The target is an N-acetyltransferase domain-containing protein from Lacticaseibacillus.

Target sequence: MSTVWQIETGEMDETKTPHMMQPDEYDGFKTDLLHHAAVTLVACTDAGQVCGYITCHFAGPYASMRHQWVAGLAVSKMAQGEGIGRALIDAVKAEAAQQAVGKISFRVLASNTAAIGFYQHLGMTQEAHHRREFWLADQWQDEYQYALYVGV

Starting binder sequence: MPPPYHQVKVEEDADDPKIIAAAIADLDGVDNEKYKLVAKRYDYVLGGKKIYVFVLTLEEKDEDEEDEE

The predicted pose of the binder on its target:
Amino acid sequence: MSTVWQIETGEMDETKTPHMMQPDEYDGFKTDLLHHAAVTLVACTDAGQVCGYITCHFAGPYASMRHQWVAGLAVSKMAQGEGIGRALIDAVKAEAAQQAVGKISFRVLASNTAAIGFYQHLGMTQEAHHRREFWLADQWQDEYQYALYVGV
Amino acid sequence: MPPPYHQVKVEEDADDPKIIAAAIADLDGVDNEKYKLVAKRYDYVLGGKKIYVFVLTLEEKDEDEEDEE
């Protein structure tokens, strides 16, 4: 199984993701990243180790929705704090600009304080608080949405 | 735009290009009768370290590759 899969499945817990991927979802995961995503980016260290990825889908099927991407971002625990997340964000902003995409949004569990801190440090805007978005471990969990803007 | 970066030195470590290619190939194999996985690379230097970001795309295999570039 790919290193990207291992980052998605091995670095997550119920405070970070509403869905813990199972082995039988691997082929669907790859198909989504490569066939259905608008863009998928993979980061490597100078030793050639895959250490993070970002994948973006259009916000929806209508023409009016194709100027915003909704992103999923993961960086391996060993590589956190080394600028990998920022490099992925810088690269995906460059791709968005080339494709006339003006907004990239990130959904995050309210319990994922590390990711929230990262988004706030980058100056992202919190645009939404979705109360009772997920039922996890026999309790309700909230979701936040953060966004960055590309271009004007 | 990130500036172009001079080459990663390959001959000092013959495995570096192979490691990068193998890491990208980890996602290869989606509908590989019709598609090949290709990549565009951004090179960054952050705090004196090189970071590579690959944009991965599926490209349809061409039966008449000689006529197209």

All structures and effects described here are computed predictions for the binding interface, not measurements.

The first mutant combines A25G, K50I and F54Y. Binder A25, in a loop, has no stable contact. In strand 3, K50 pairs its backbone with target D46, while F54 pairs with target V42 and rests on C44. Predicted affinity following these swaps turns out higher, and the mutant becomes the parent sequence. I50 and Y54 keep the old contacts. Binder helix 1 joins in, with I19 against target C44 and A22 hydrogen-bonded to target T3, which may explain the gain.

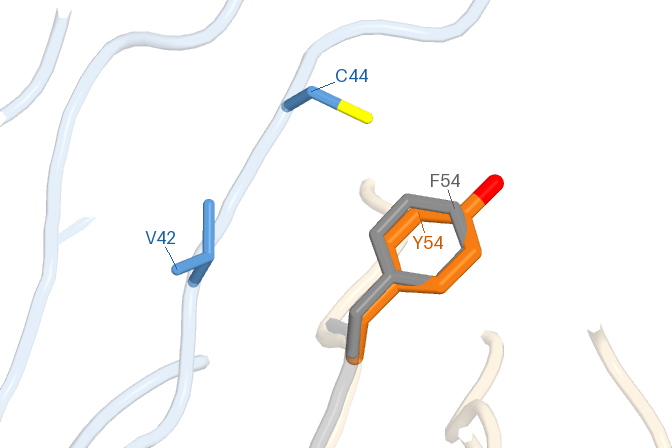
F54Y beside target V42 and C44, with the old side chain gray, the new one orange and target residues blue. Throughout, dashed lines are the polar contacts of just the one model drawn; the discussion ignores those that don't recur across predictions.

D26V, D28Y and D31E alter a binder loop. D26 and D28 hydrogen-bond through their backbones to target K30, D26 adds a salt bridge, and D31 has no lasting partner. This mutant's predicted affinity sinks below that of the parent sequence, and like any mutant that fails to improve, it is set aside. None of the new residues holds a contact, and the binder shifts. Removing acidic groups beside the target lysine probably loosens the loop.

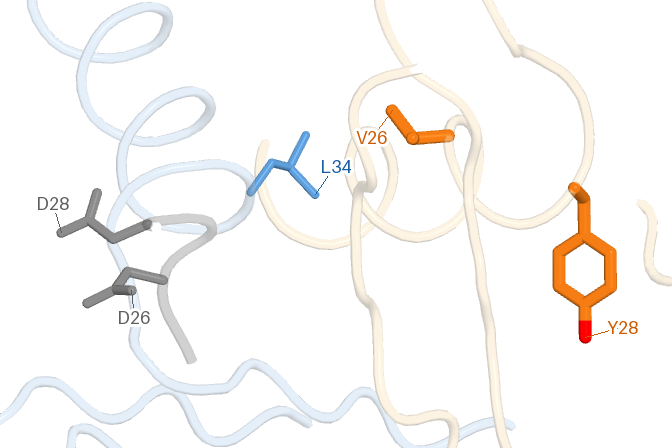
D28Y and D26V near target L34, with the old binder laid onto the new pose.

Next come Y5E, I19L, L46Q and V55I. Binder Y5 lies against target R86 and D90, I19 against C44, L46 against G83, and V55 against L41 and E95. Modelled binding strength seems lower than for the parent sequence. I55 preserves its contacts, but E5 and L19 disengage and Q46 only grazes the target. Lost packing is a likely cause, and target D90 may also repel the new glutamate.

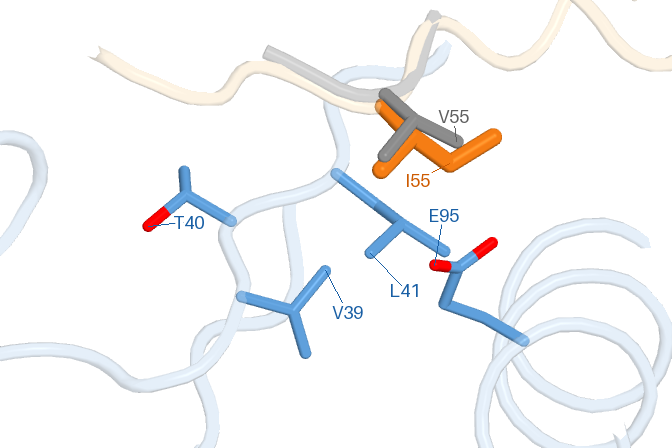
V55I with target V39, T40, L41 and E95.

Another mutant carries I19W, K40Y, Y54F and L56S. Binder I19 and Y54 touch target C44, K40 bonds to target E95 and Q98, and L56 covers target V42 while pairing with T40. In the prediction, the set seems to hurt binding badly. No reliable complex emerges, so there are no contacts to compare. Y54F restores the starting residue, leaving the bulky tryptophan, the lost charge and the small polar serine as likelier causes.

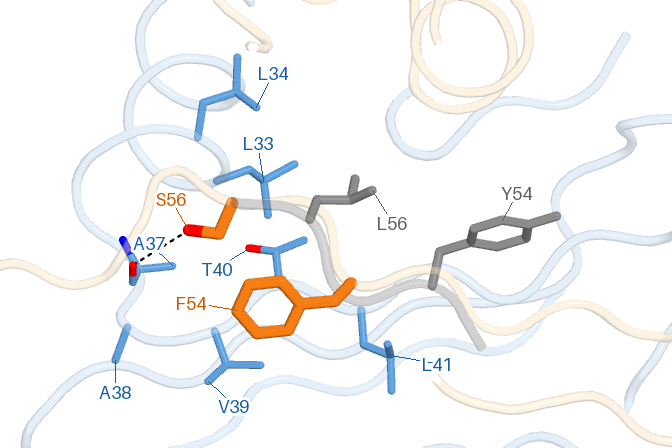
Y54F and L56S, shown with target L33, L34 and A37 through L41.

Y35L, I51V and V53I change the binder's strands. Y35 leans on target H35, I51 on G83, I84 and A87, and V53 on L41, A87 and A91. Computed affinity following these swaps turns out about the same. L35 nearly loses the histidine and V51 keeps only target I84, while I53 reaches further, to target A43 and L88. The extra hydrophobic packing may offset the losses.

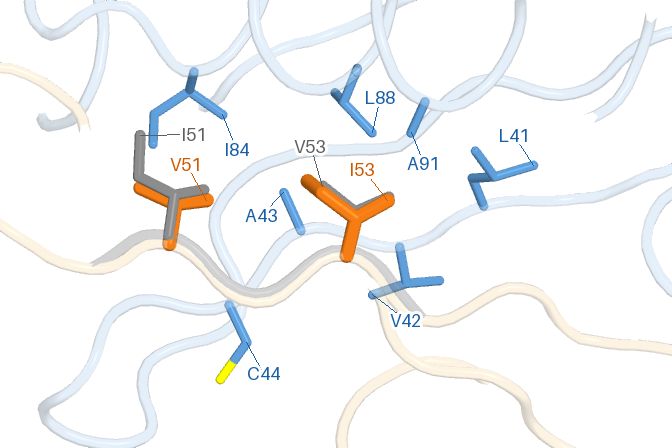
V53I and I51V among target L41, A43, I84, L88 and A91.

The next swaps are I24S, V30M, K49Y and V53Y. Binder I24 and V30 both meet target L34, K49 has no regular partner, and V53 nestles among target L41, A87 and A91. The mutant's expected affinity falls far below that of the parent sequence. Its placement is too uncertain to read. Plausibly, a space that accepts isoleucine at 53 cannot take a tyrosine ring, and serine at 24 gives up hydrophobic contact.

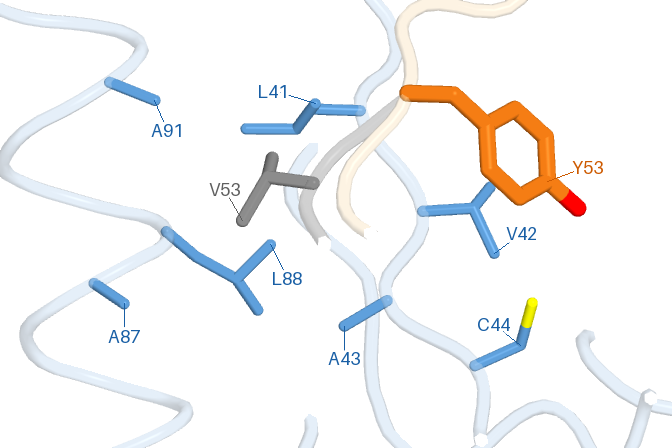
V53Y with target L41, A43, A87, L88 and A91.

M1G, I24F, Y42R and L56F come together. Binder M1 is free of the target, I24 touches target L34, Y42 lies along target A91 and A94 and hydrogen-bonds to E95 and Q98, and L56 covers target V42. Predicted binding strength seems higher, making this the parent sequence. F24 spreads across target V4, L34, T40 and V42, R42 forms a salt bridge with target E95, and F56 keeps the leucine's contacts. A better-filled hydrophobic patch and the new charge pair could both contribute.

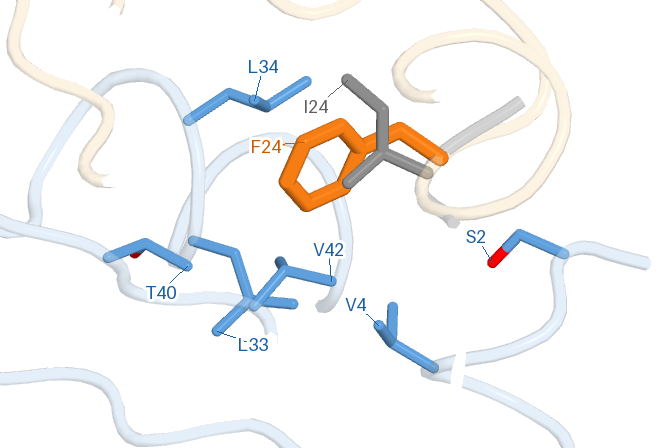
I24F amid target V4, L33, L34, T40 and V42.

The following mutant has F24M, L27K, D31E and F56Y. Binder F24 occupies that patch, L27 touches target L34, D31 skims target H35, and F56 sits on target V42. These swaps are predicted to hurt binding severely. M24 reaches target L33 and L34 but leaves V4, T40 and V42, while K27 and E31 find no partner. Y56 keeps its contacts, though its hydroxyl may suit the nonpolar surroundings poorly. Thinner hydrophobic coverage probably matters.

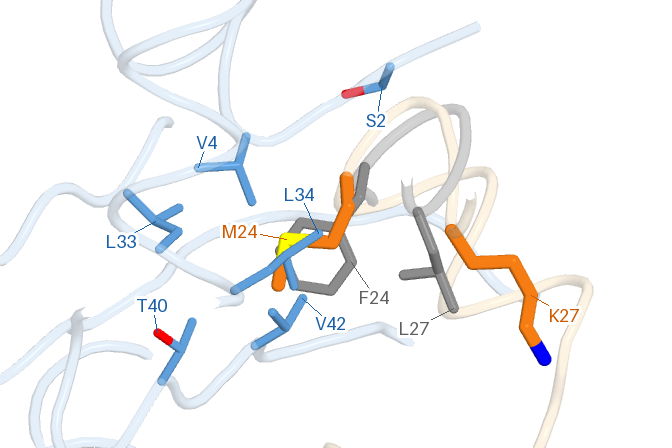
F24M and L27K near target V4, L33, L34, T40 and V42.

G29L, Y44W and I51K follow. Binder G29 brushes target K30, T31 and H35. Y44, in strand 2, lies on target A87, D90 and A91 and hydrogen-bonds to the A91 backbone, and I51 rests on target I84 and A87. Modelled affinity following these swaps turns out far lower. The model cannot settle on a complex. Lysine may be ill suited to the nonpolar site at 51, and tryptophan lacks the tyrosine's hydroxyl, but neither is tested alone.

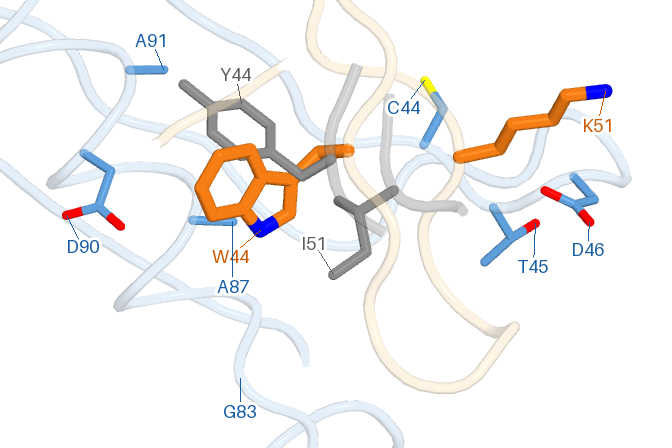
I51K and Y44W with target C44, G83, A87, D90 and A91.

Next are A22E, V55S and T57I. Binder A22 bonds to target T3 through its backbone, V55 touches target L41 and E95, and T57 touches target V39. The mutant's predicted affinity stays roughly level with the parent sequence, which is retained. E22 adds packing and a hydrogen bond at target V50, I57 stays on V39, and S55 keeps only glancing contacts. A gain at 22 could be cancelling a loss at 55.

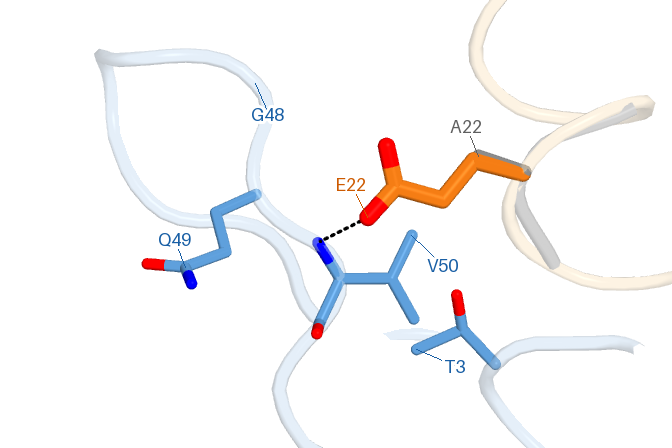
A22E beside target T3, G48, Q49 and V50.

Another set is A22V, A23L, L27Y and Y52A. Binder A22 and A23 hydrogen-bond to target S2, T3 and V4, and A23 also touches V42. L27 meets target L34, and Y52 pairs with target C44 and rests on D46. Computed binding strength seems lower than for the parent sequence. V22 loses the T3 bonds, L23 loses S2 but reaches V50, Y27 leaves L34, and A52 keeps only its backbone pairing. Bulkier side chains may unseat the helix.

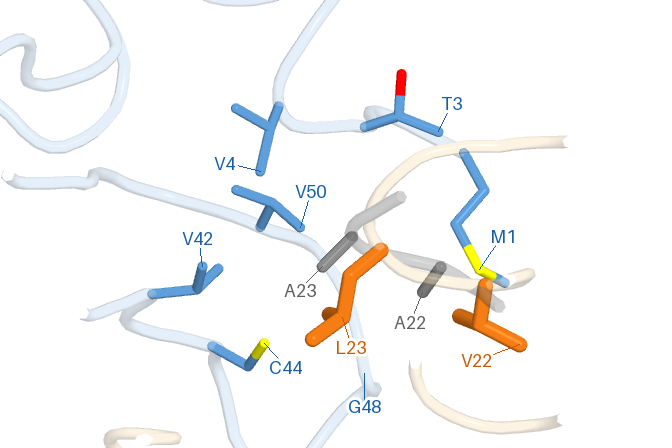
A23L and A22V with target T3, V4, V42, G48 and V50.

A22E returns, this time with K40V and R42N. Binder A22 bonds to target T3, while K40 and R42 each form a salt bridge with target E95 and a hydrogen bond with Q98. The combination seems very damaging to predicted binding. E22 again engages target T3 and V50, but V40 and N42 touch nothing consistently. Since A22E was tolerated earlier, losing the long, positive side chains around target E95 is the likely cause.

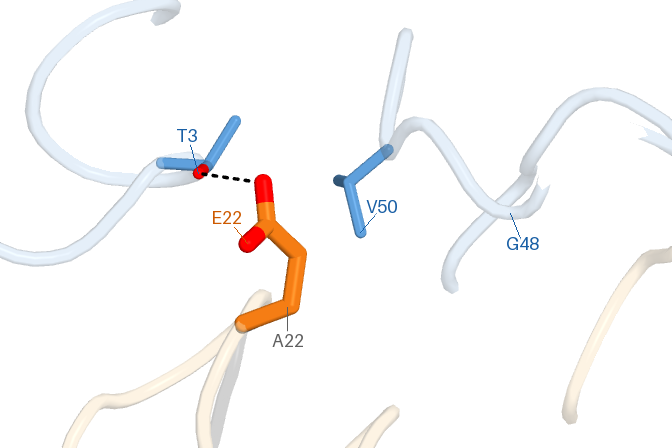
A22E near target T3, G48 and V50.

The next mutant carries P4L, R42K and L46I. Binder P4 has no stable contact, R42 lies along target A91 and A94 while bonding to E95 and Q98, and L46 touches target G83. Predicted affinity following these swaps turns out lower. L4 stays free and I46 stays on G83. K42 keeps the salt bridge but loses the packing and the Q98 bond, suggesting that arginine's broad guanidinium group offers more than charge.

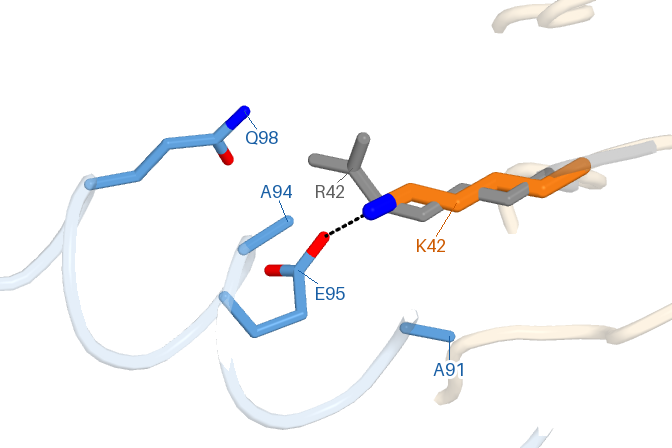
R42K with target A91, A94, E95 and Q98.

P4I, D15A, A21F and A22E are tried together. Of the old binder residues, only A22 holds the target, through backbone bonds to T3. The mutant's expected affinity rises above that of the parent sequence, which it replaces. E22 adds a side-chain hydrogen bond to target T3 and packs against T3 and V50, and binder I19 reaches target G48. The glutamate may secure the helix, though I4, A15 and F21 could help indirectly without touching the target.

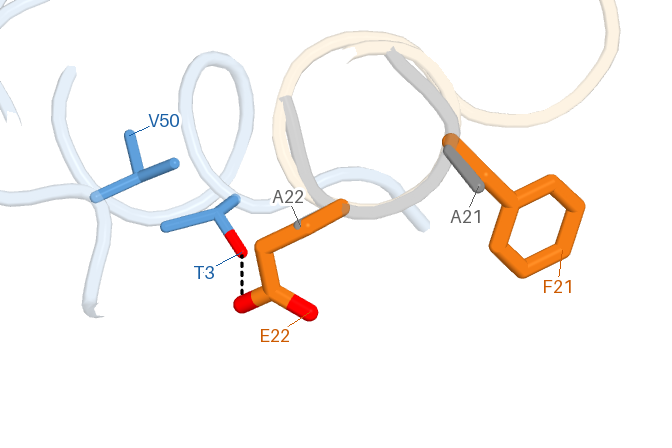
A22E and A21F near target T3 and V50.

Then come P2Y, A23L, I51V and L58I. Binder P2 touches target H121, A23 bonds to target S2 and V4 and touches V42, I51 meets I84, and L58 meets H35. Modelled binding strength seems far lower than for the parent sequence. V51 and I58 hold their contacts, but Y2 loses the histidine. L23 again drops target S2, and binder I19 and E22 lose contacts too. As in the earlier A23L mutant, leucine seems to crowd the helix out of place.

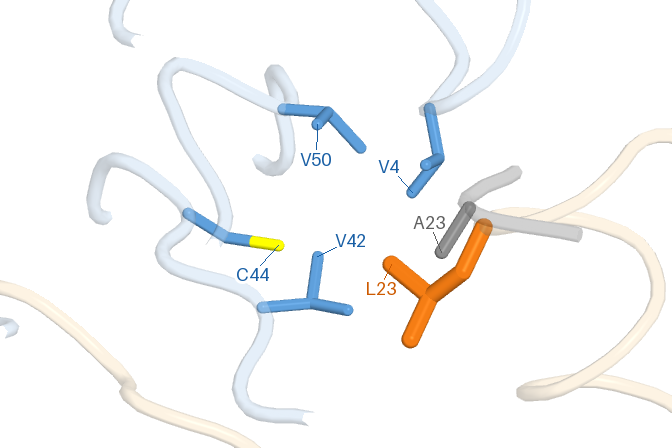
A23L with target V4, V42, C44 and V50.

G25L, D26E, Y44T and I51M make up another mutant. Binder G25 skims target S2 and Y26, D26 bridges to target K30, Y44 packs and hydrogen-bonds at target D90 and A91, and I51 meets I84. The prediction is that these swaps hurt binding greatly. The binder shifts, with L25 on target K30, L33 and L34, and M51 on C44, T45 and I84. E26 loses the salt bridge and T44 hardly reaches the target. The new packing apparently cannot replace those anchors.

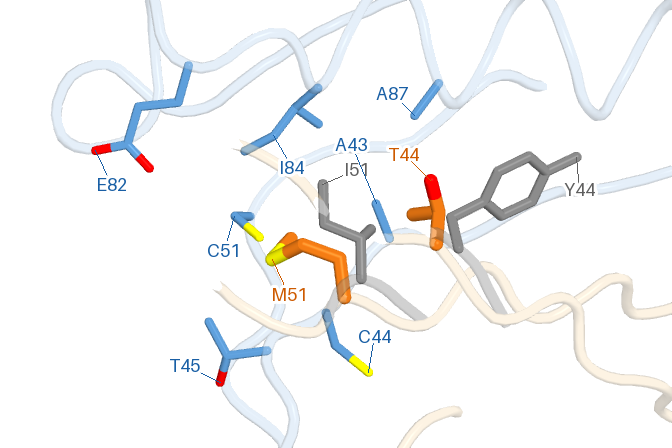
I51M and Y44T with target C44, T45, I84 and A87.

The next swaps are D28G, I51R and Y52W. Binder D28 grazes target K30, I51 rests on target I84, and Y52 pairs with target C44 and covers D46. Computed affinity following these swaps turns out far lower. No dependable binding mode appears. The result echoes the I51K mutant and hints that a long, charged side chain is unwelcome beside target I84, although the other swaps may share responsibility.

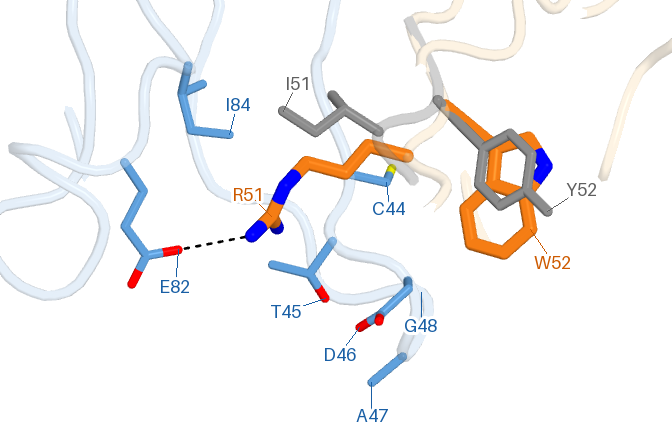
Y52W and I51R with target C44, T45, D46, E82 and I84.

P17K, K34N and L46V alter binder helix 1, a loop and strand 2, at positions that have no stable target contact in the parent sequence. The mutant's predicted affinity sinks below that of the parent sequence. K17 and N34 remain free, and V46 brushes target E82 and G83. Elsewhere, binder E22 loses a hydrogen bond to target T3 and D26 its salt bridge with target K30. The swapped residues' own contacts do not explain the drop.

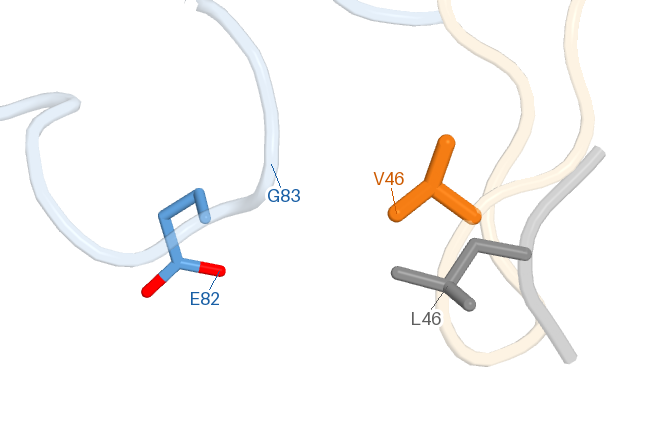
L46V beside target E82 and G83.

Y5R, E22Y, Y44R and I50L are combined. Binder Y5 lies on target G83 and A87, E22 holds T3 and V50, Y44 holds D90 and A91, and I50 skims C44 to D46. Expected binding strength seems far lower than for the parent sequence. The complex is too uncertain to yield contacts. Replacing several engaged side chains at once probably removes too much support, and every mutant that replaces Y44 fares very poorly.

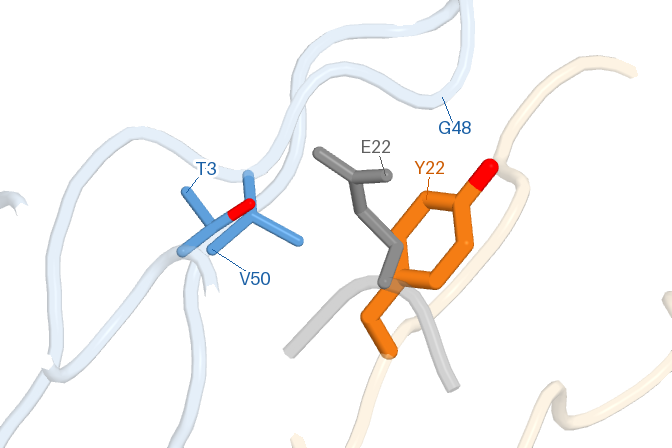
E22Y near target T3, G48 and V50, with the mutant laid onto the earlier design's pose.

The best design overall is the P4I, D15A, A21F and A22E mutant, which also inherits A25G, K50I, F54Y, M1G, I24F, Y42R and L56F. It is predicted to bind far better than the starting binder, with a confidently modelled interface.

Final binder sequence: GPPIYHQVKVEEDAADPKIIFEAFGDLDGVDNEKYKLVAKRRDYVLGGKIIYVYVFTLEEKDEDEEDEE

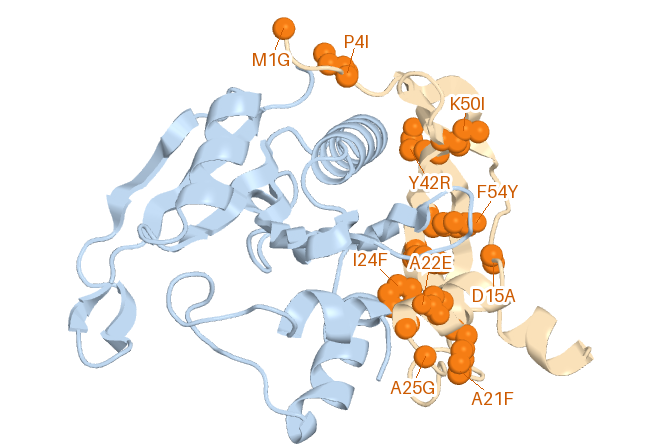
The whole final complex, with the target pale blue, the binder pale orange and side chains that differ from the start as orange spheres.

The predictions favor a binder whose strand 3 pairs, through positions 52, 54 and 56, with target C44, V42 and T40. On one face of that strand, they favor medium-sized, branched hydrophobic residues at binder 51 and 53, against target I84, L41 and A91. On the other, phenylalanines at binder 24 and 56 cover the nonpolar patch around target V42, with F24 also reaching V4 and L34.

Around this core, the predictions favor lysine at binder 40 and arginine at 42 for target E95 and Q98, tyrosine at 44 for target D90 and A91, and aspartate at 26 for target K30. In helix 1, they favor isoleucine at 19 against target C44, glutamate at 22 for target T3 and V50, and a small alanine at 23.

The choices to avoid appear to be charge at binder 51, a ring at 53, leucine at 23, serine or methionine at 24, short neutral residues at 40 and 42, and loss of the tyrosine at 44. Every mutant carries several swaps, so each single-position preference remains an inference.